# Tuning a minibinder against a Streptomyces protein

An arginine projects from a helix of the target, a peptidoglycan binding-like domain-containing protein from Streptomyces, and meets a cluster of glutamates on a 91-residue minibinder. All structures here are computed, so read every effect on binding as a prediction rather than a measurement.

Target sequence: MTSPASKAPEADRTADEGAETLDETPRPEPAPVLSKGMSGAEVLEMQRRLNQIGRSLKVEEDGQYNGNEVRAISRYQNMFGVEGDPQGVYGPATRSSLESRTQV

Starting binder: NAEELREEILEVLVELRFIRAEFSRAKREFEERYRNATSKDERRSLEKHYKKRTRNLDTELRFAERELKRLVRKYYKAVKKEKKKKKKKKD

Folding the sequences together gives this model.
């Protein structure tokens, strides 16, 4: 029986996904980057967190990442000085910033 | 109606709290980095970044304060209208 392949946490090694090691510790999946056109529970959580910050960042909590979310995330990034993610993209830096200020 | 406006006002007050906290954070981070900077170029870069940061925050603050004034005016009008409506129902 072959063990699942290890997940490469660094750089551009996305082609080899999955935990390889048998050190009995599953490797955490990296949090997804969210952007226009995506949908689901991670988008819904992002929307709920945005709605805790303020009226100017309000979005419909429908689990859909569309132009409204692009605008809101872009505005969030400007308001809180988030660097390291493309404008309007909910990447690791934006997620870390938003999660530090909100509760789910 | 007045209840809806009250909720909108509370949302703006929450936003104002975040903006004011962000002003304080930006100031603390700037002062720490400026104190620790080792060159004139580094200090100039920090000053530029801080000025841009605070200009953006000031824009957000002014917008939120204007929105608050607008909502408060509407709220008092709604309260007055609802008080008048309740008085008519007593008759």
């Amino acid at each position: 029986m072959t063990s699942p392949a290890s997940k490469a946490p660094e750089a551009d090694r996305t082609a080899d996904e999955g935990a390889e090691t048998l050190d009995e510790t599953p490797r955490p999946e990296p949090a997804p980057v969210l952007s226009k056109g995506m949908s689901g529970a991670e988008v819904l959580e992002m929307q709920r967190r945005l709605n805790q910050i303020g009226r100017s960042l309000k979005v419909e909590e429908d689990g859909q990442y569309n132009g409204n979310e692009v605008r809101a995330i872009s505005r969030y990034q400007n308001m809180f000085g988030v660097e390291g993610d493309p404008q309007g993209v909910y990447g690791p830096a934006t997620r870390s910033s938003l999660e530090s200020r909100t509760q789910v | 109606n007045a209840e809806e406006l009250r909720e909108e006002i509370l949302e703006v007050l929450v936003e104002l709290r975040f903006i004011r906290a962000e002003f304080s954070r930006a100031k603390r981070e700037f002062e720490e980095r400026y104190r620790n900077a080792t060159s004139k170029d580094e200090r100039r870069s920090l000053e530029k970044h801080y000025k841009k940061r605070t200009r953006n925050l000031d824009t957000e603050l002014r917008f939120a304060e204007r929105e608050l004034k607008r909502l408060v005016r509407k709220y008092y009008k709604a309260v007055k209208k609802e008080k008048k409506k309740k008085k008519k129902k007593k008759d």

That arginine is target R55. The binder's two helices face it and a nearby patch around target M79 and F80. Residues belong to the binder unless marked as the target's. Each mutant is built on and compared with the current lead, initially the starting binder, and its mutations are kept only if it takes the lead.

## 1. F18M

F18, on the first helix, rests against target I53, F80 and R101. What happens with methionine?

Result: The mutant ranks far better and becomes the current lead. M18 keeps target I53 and F80, while N56 and E60 engage target N78 and some first-helix contacts lapse. A flexible side chain may let the helices settle differently.

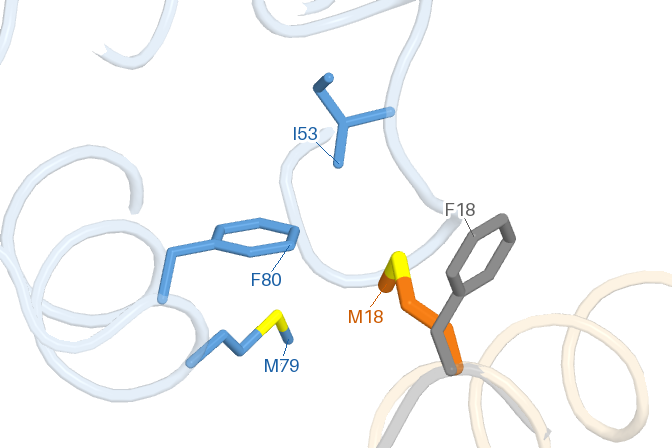
F18M near target I53, M79 and F80, with the old binder overlaid on the new pose: old side chain gray, new orange, target residues blue. In every panel, a dashed line is a polar contact in that particular model; the text goes by what most predictions agree on, which may be fewer bonds.

## 2. E8Y

E8, early in the first helix, forms a salt bridge with target R55. How does tyrosine compare?

Result: The calculation disfavors it. Y8 and V12 lie against target R55, but apparently do not make up for the lost charge pair.

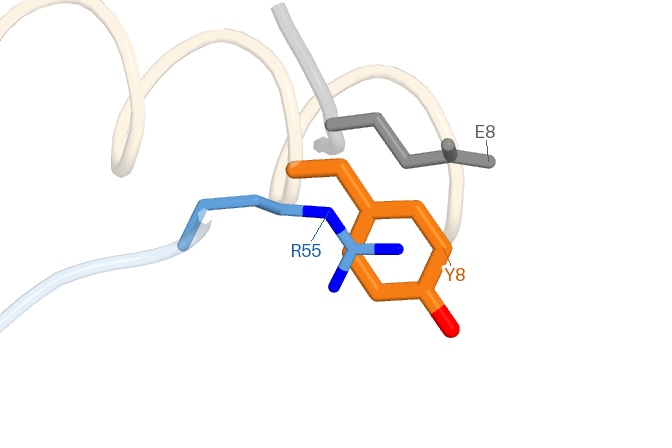
E8Y beside target R55.

## 3. R25K, E60Q, L71M

R25 sits near the like-charged target R101. On the second helix, E60 pairs with target R75, hydrogen-bonds to target N78 and touches target M79, while L71 grazes target R55. What if all three change?

Result: The mutant ranks far worse, and the model cannot place it reliably. Neutralizing E60 is a plausible cause, though its effect is not isolated.

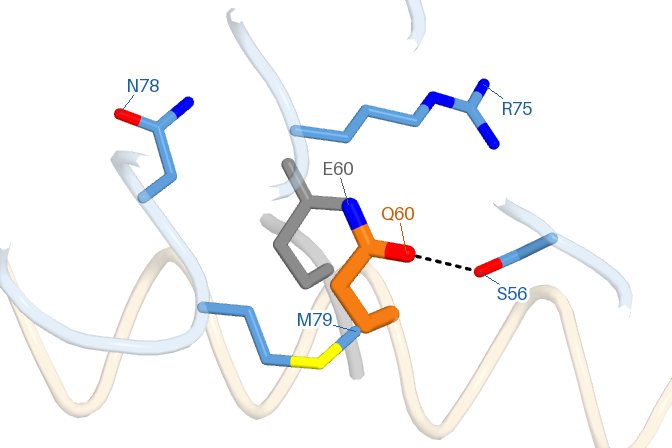
E60Q among target S56, R75, N78 and M79.

## 4. R53K

R53, on the second helix, hydrogen-bonds to the backbone of target N78 and M79 and lies against target F80 and G81. What does lysine do here?

Result: Binding is less likely, by the model. K53 retains only the contact with target G81. The charge is unchanged, so arginine's reach and branched hydrogen-bond donors probably matter.

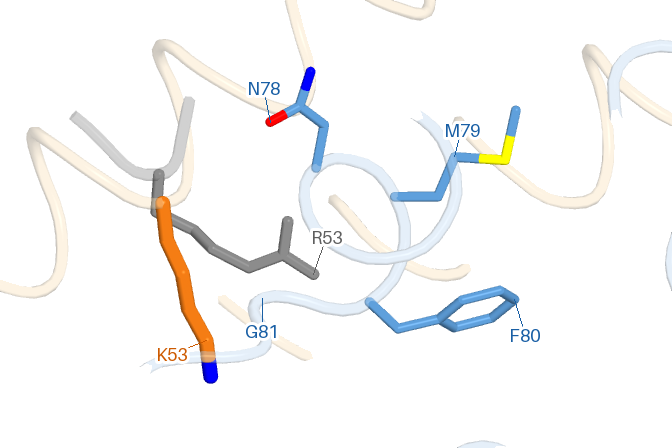
R53K beside target N78, M79, F80 and G81.

## 5. E15L

E15, on the first helix, hydrogen-bonds to the backbone and side chain of target S56 and touches target M79. How does leucine fare?

Result: It is strongly disfavored by the calculation. L15 only brushes target I53, and E11 and R53 lose contacts too. Leucine's side chain cannot hydrogen-bond, which likely removes an anchor for the wider interface.

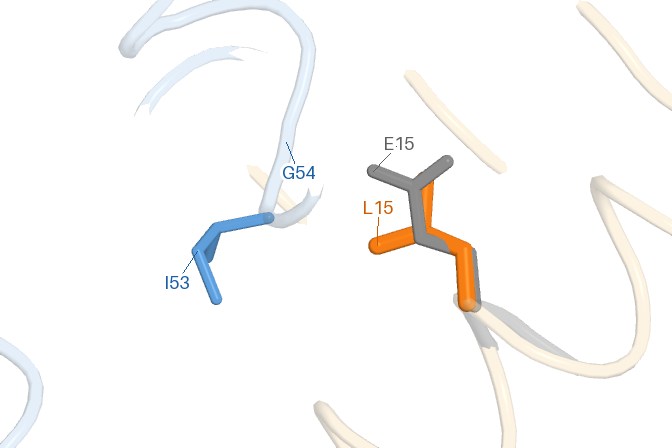
E15L near target I53 and G54, with the old binder overlaid on the new pose.

## 6. E15H, M18L, N56H

E15 bonds to target S56, M18 contacts target I53 and F80, and N56 meets target N78. What follows from replacing them together?

Result: This combination ranks far worse and yields no dependable bound structure. Losing the carboxylate at 15 would fit the previous mutant, but any of the three could contribute.

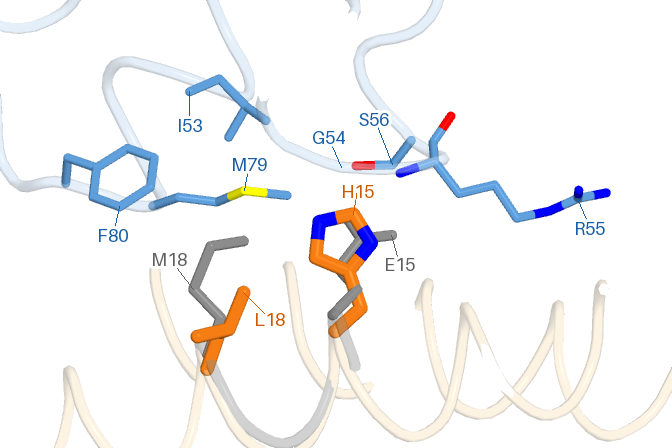
E15H and M18L overlaid on the earlier pose, near target I53, S56, M79 and F80.

## 7. E67L

E67, on the second helix, makes a salt bridge with target R55. What does leucine change?

Result: The calculation favors this mutant, making it the current lead. L67 nestles against target R55 and S56, V12, E15 and F63 gain contacts, and R70 no longer sits close to target R55. With E8 and E11 already supplying negative charge, nonpolar packing may be worth more here.

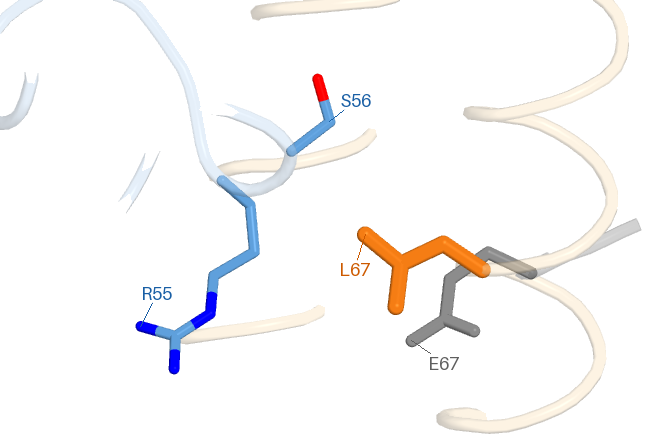
E67L beside target R55 and S56.

## 8. E7R

E7, on the first helix, has no lasting contact with the target. Does reversing its charge matter?

Result: The ranking is about the same, so the current lead stays. R7 also makes no stable contact, which probably explains the indifference, although E11 switches its salt bridge from target R55 to target K58.

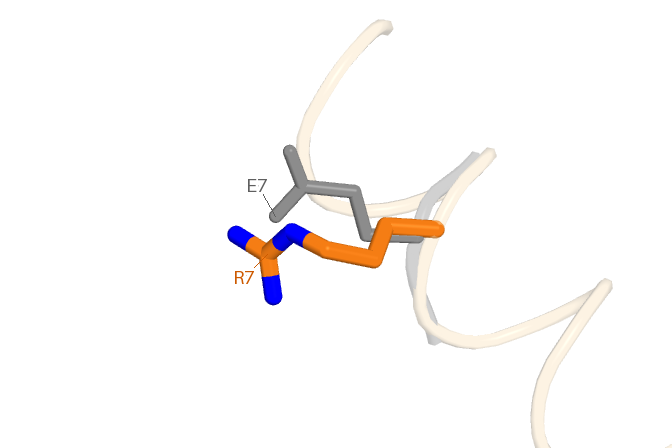
E7R, with no target residue close enough to draw.

## 9. E8Y, E11S, F63H

E8 and E11 both pair with target R55, while F63, on the second helix, leans on target S56 and R75. How does this triple mutant compare?

Result: It is far less likely to bind, by the model. Y8 touches target R55, S11 scarcely reaches it, and H63 hydrogen-bonds to target R75. Removing both acidic partners of target R55 may be costly, though F63H could share the blame.

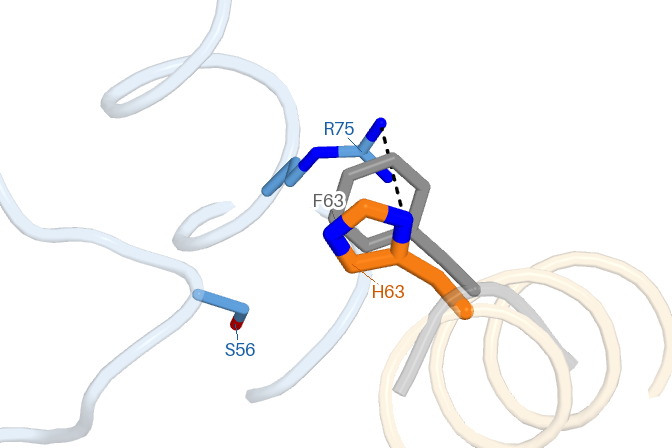
F63H beside target S56 and R75.

## 10. E29L

E29, farther along the first helix, makes no consistent target contact. What is the effect of leucine?

Result: The calculation shows little preference, and E29 is retained. L29 does not engage the target either, so its nonpolar surface presumably has nothing to cover.

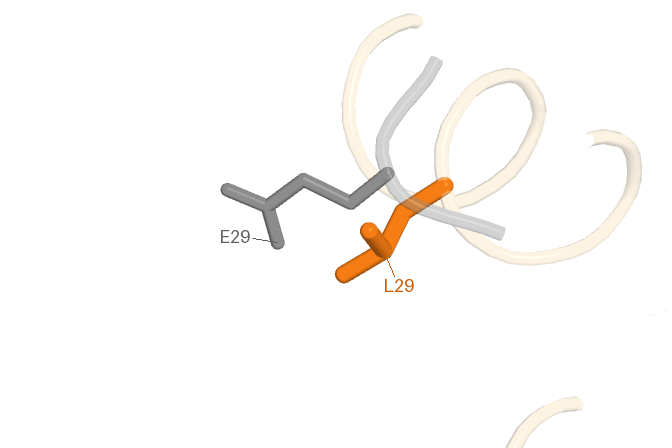
E29L, with no target residue within drawing range.

## 11. L57V

L57, on the second helix, sits against target M79. How does valine compare?

Result: The mutant ranks worse. V57 only skims target N78 and M79, and E15 loses touch with the latter. Valine seems too short to fill the space.

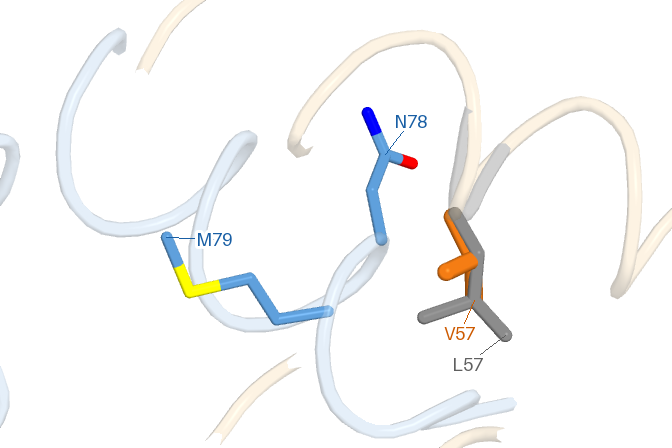
L57V near target N78 and M79.

## 12. E8Y, E15D, E22F

E8 pairs with target R55, and E15 hydrogen-bonds to target R55 and S56. E22, also on the first helix, touches target F80 and pairs with target R101. What happens when these glutamates are replaced?

Result: The mutant ranks better, and all three mutations enter the current lead. Y8 rests on target R55, the shorter D15 preserves the hydrogen bonds, and F22 covers target M79 and F80. Since E8Y alone was disfavored in an earlier lead, the gain may come from D15 or F22, but neither is tested separately.

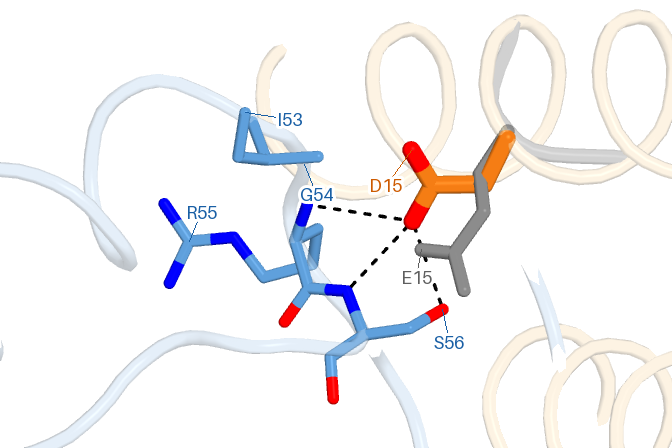
E15D near target I53, G54, R55 and S56, with the old binder overlaid on the new pose.

## 13. I19T

I19, on the first helix, presses against target M79. What does threonine do?

Result: By the model, binding becomes much less likely. T19 hardly reaches target M79, suggesting that a smaller, polar side chain covers this methionine poorly.

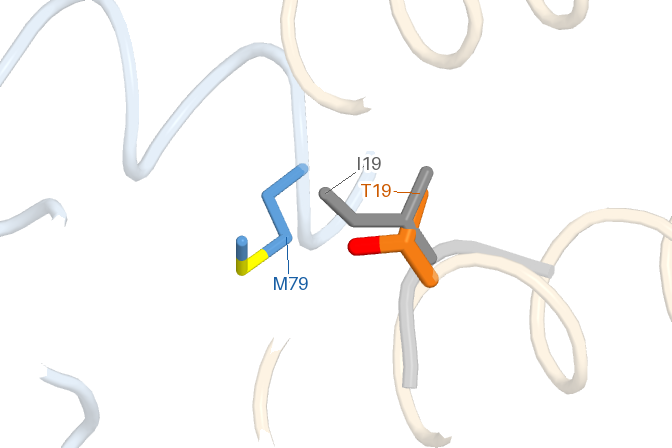
I19T beside target M79.

## 14. M18L, L57M, F63L

M18 touches target F80, L57 meets target M79, and F63 lies against target S56 and R75. What comes of substituting other hydrophobic residues?

Result: The calculation strongly disfavors the mutant and finds no trustworthy placement. Shape may matter as well as hydrophobicity, but no single mutation can be blamed.

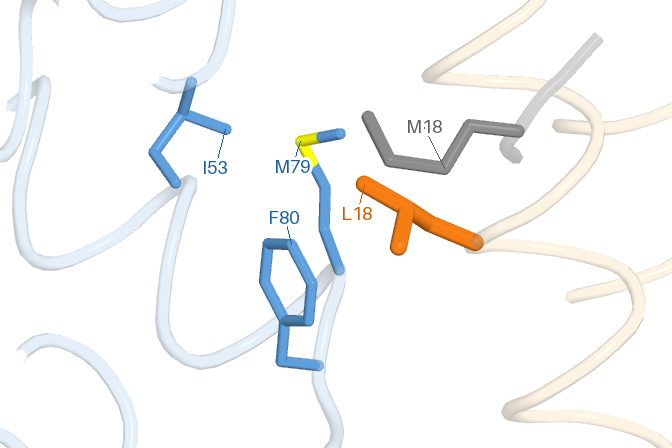
M18L near target I53, M79 and F80.

## 15. F63K

The ring of F63 contacts target S56 and R75. How does lysine fare in its place?

Result: It ranks far worse. K63 puts a positive charge beside target R75, and D15 loses its bond to the backbone of target R55. Repulsion and the missing ring probably both contribute.

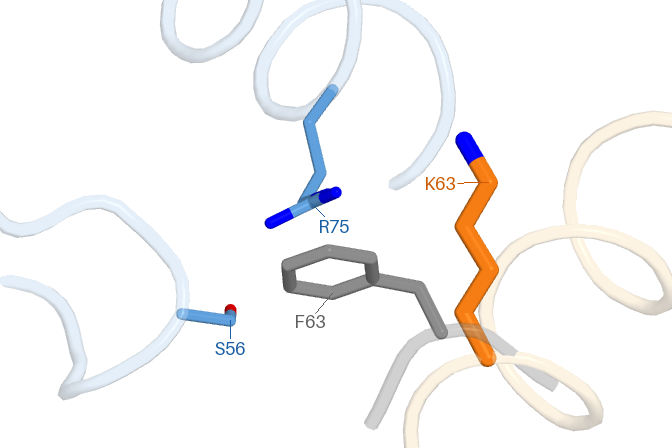
F63K beside target S56 and R75.

## 16. R53A

R53 bonds to the backbone of target N78 and M79 and touches target G81. What happens with alanine?

Result: The mutant is far less likely to bind, by the model, and its position on the target is uncertain. Alanine's side chain cannot make those bonds, which supports an anchoring role for R53.

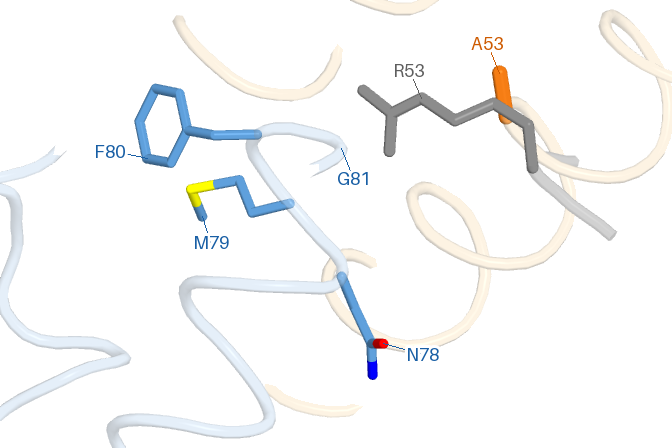
R53A near target N78, M79, F80 and G81.

## 17. R53F, A64Q, L67R

Along the second helix, R53 bonds to the backbone of target N78 and M79, A64 grazes target S56, and L67 contacts target R55. What if all three change?

Result: The set is heavily disfavored by the calculation, with no convincing complex. F53 lacks arginine's donors and R67 could repel target R55, but the effects cannot be separated.

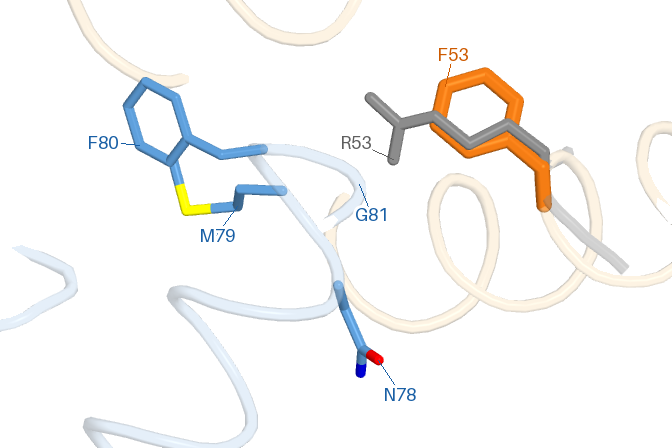
R53F overlaid on the earlier pose, near target N78, M79, F80 and G81.

## 18. E11K

E11, on the first helix, forms a salt bridge with target R55. What does the opposite charge do?

Result: Lysine ranks far worse. K11 still touches target R55, but attraction has probably given way to repulsion.

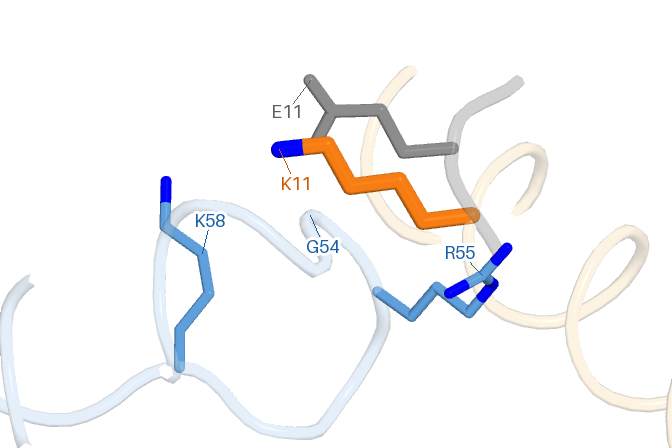
E11K near target G54, R55 and K58.

## 19. E11A

What if E11, the salt-bridge partner of target R55, becomes a neutral alanine instead?

Result: The calculation strongly disfavors this too. A11 touches target R55, but V12 and L67 no longer do. Losing the acid appears costly even without repulsion, perhaps because positions 8 and 67 are now uncharged.

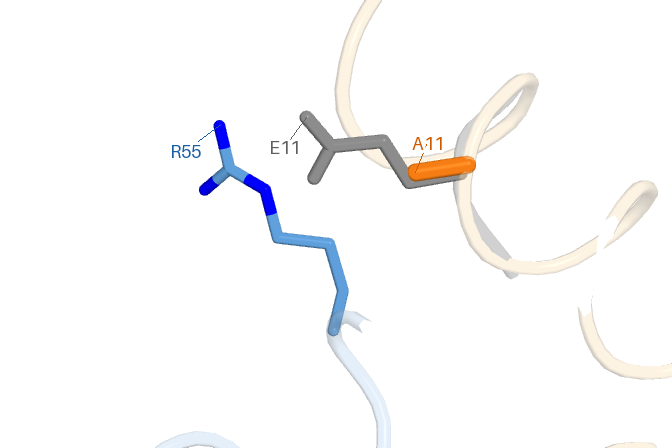
E11A beside target R55.

## What this target wants from a binder

The best design is mutant 12, which carries E8Y, E15D, F18M, E22F and E67L. It ranks far better than the start, and its interface is predicted with confidence.

Final binder: NAEELREYILEVLVDLRMIRAFFSRAKREFEERYRNATSKDERRSLEKHYKKRTRNLDTELRFAERLLKRLVRKYYKAVKKEKKKKKKKKD

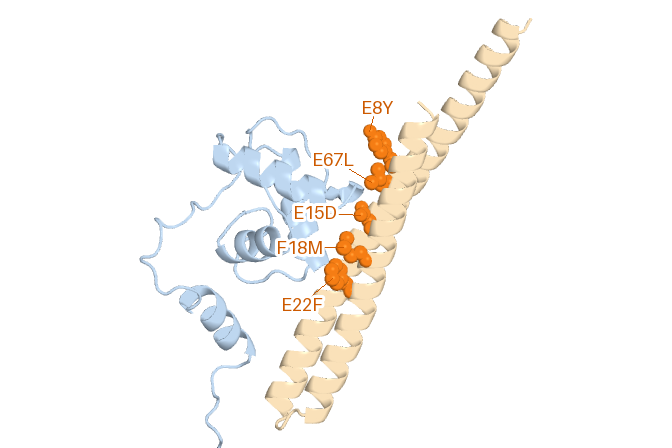
The final complex, with the target pale blue, the binder pale orange and side chains that differ from the start as orange spheres.

Around target R55 and S56, the predictions favor glutamate at 11 for a salt bridge, a carboxylate at 15 for hydrogen bonds, and nonpolar packing from V12 and L67. Tyrosine at 8 is favored only in combination with D15 and F22.

Around target M79 and F80, they favor well-fitted hydrophobic side chains: M18, I19 and L57, joined by F22. Arginine is preferred at 53 to reach the target's backbone, and phenylalanine at 63 beside target R75. E60 bonds to target N78, though its value is never tested alone. The mutations at 7 and 29, outside the interface, make little difference.

The predictions argue against positive charge at 11 or 63, removing the acids at 11 or 15, shrinking the side chains at 19 or 57, and replacing R53, even with lysine.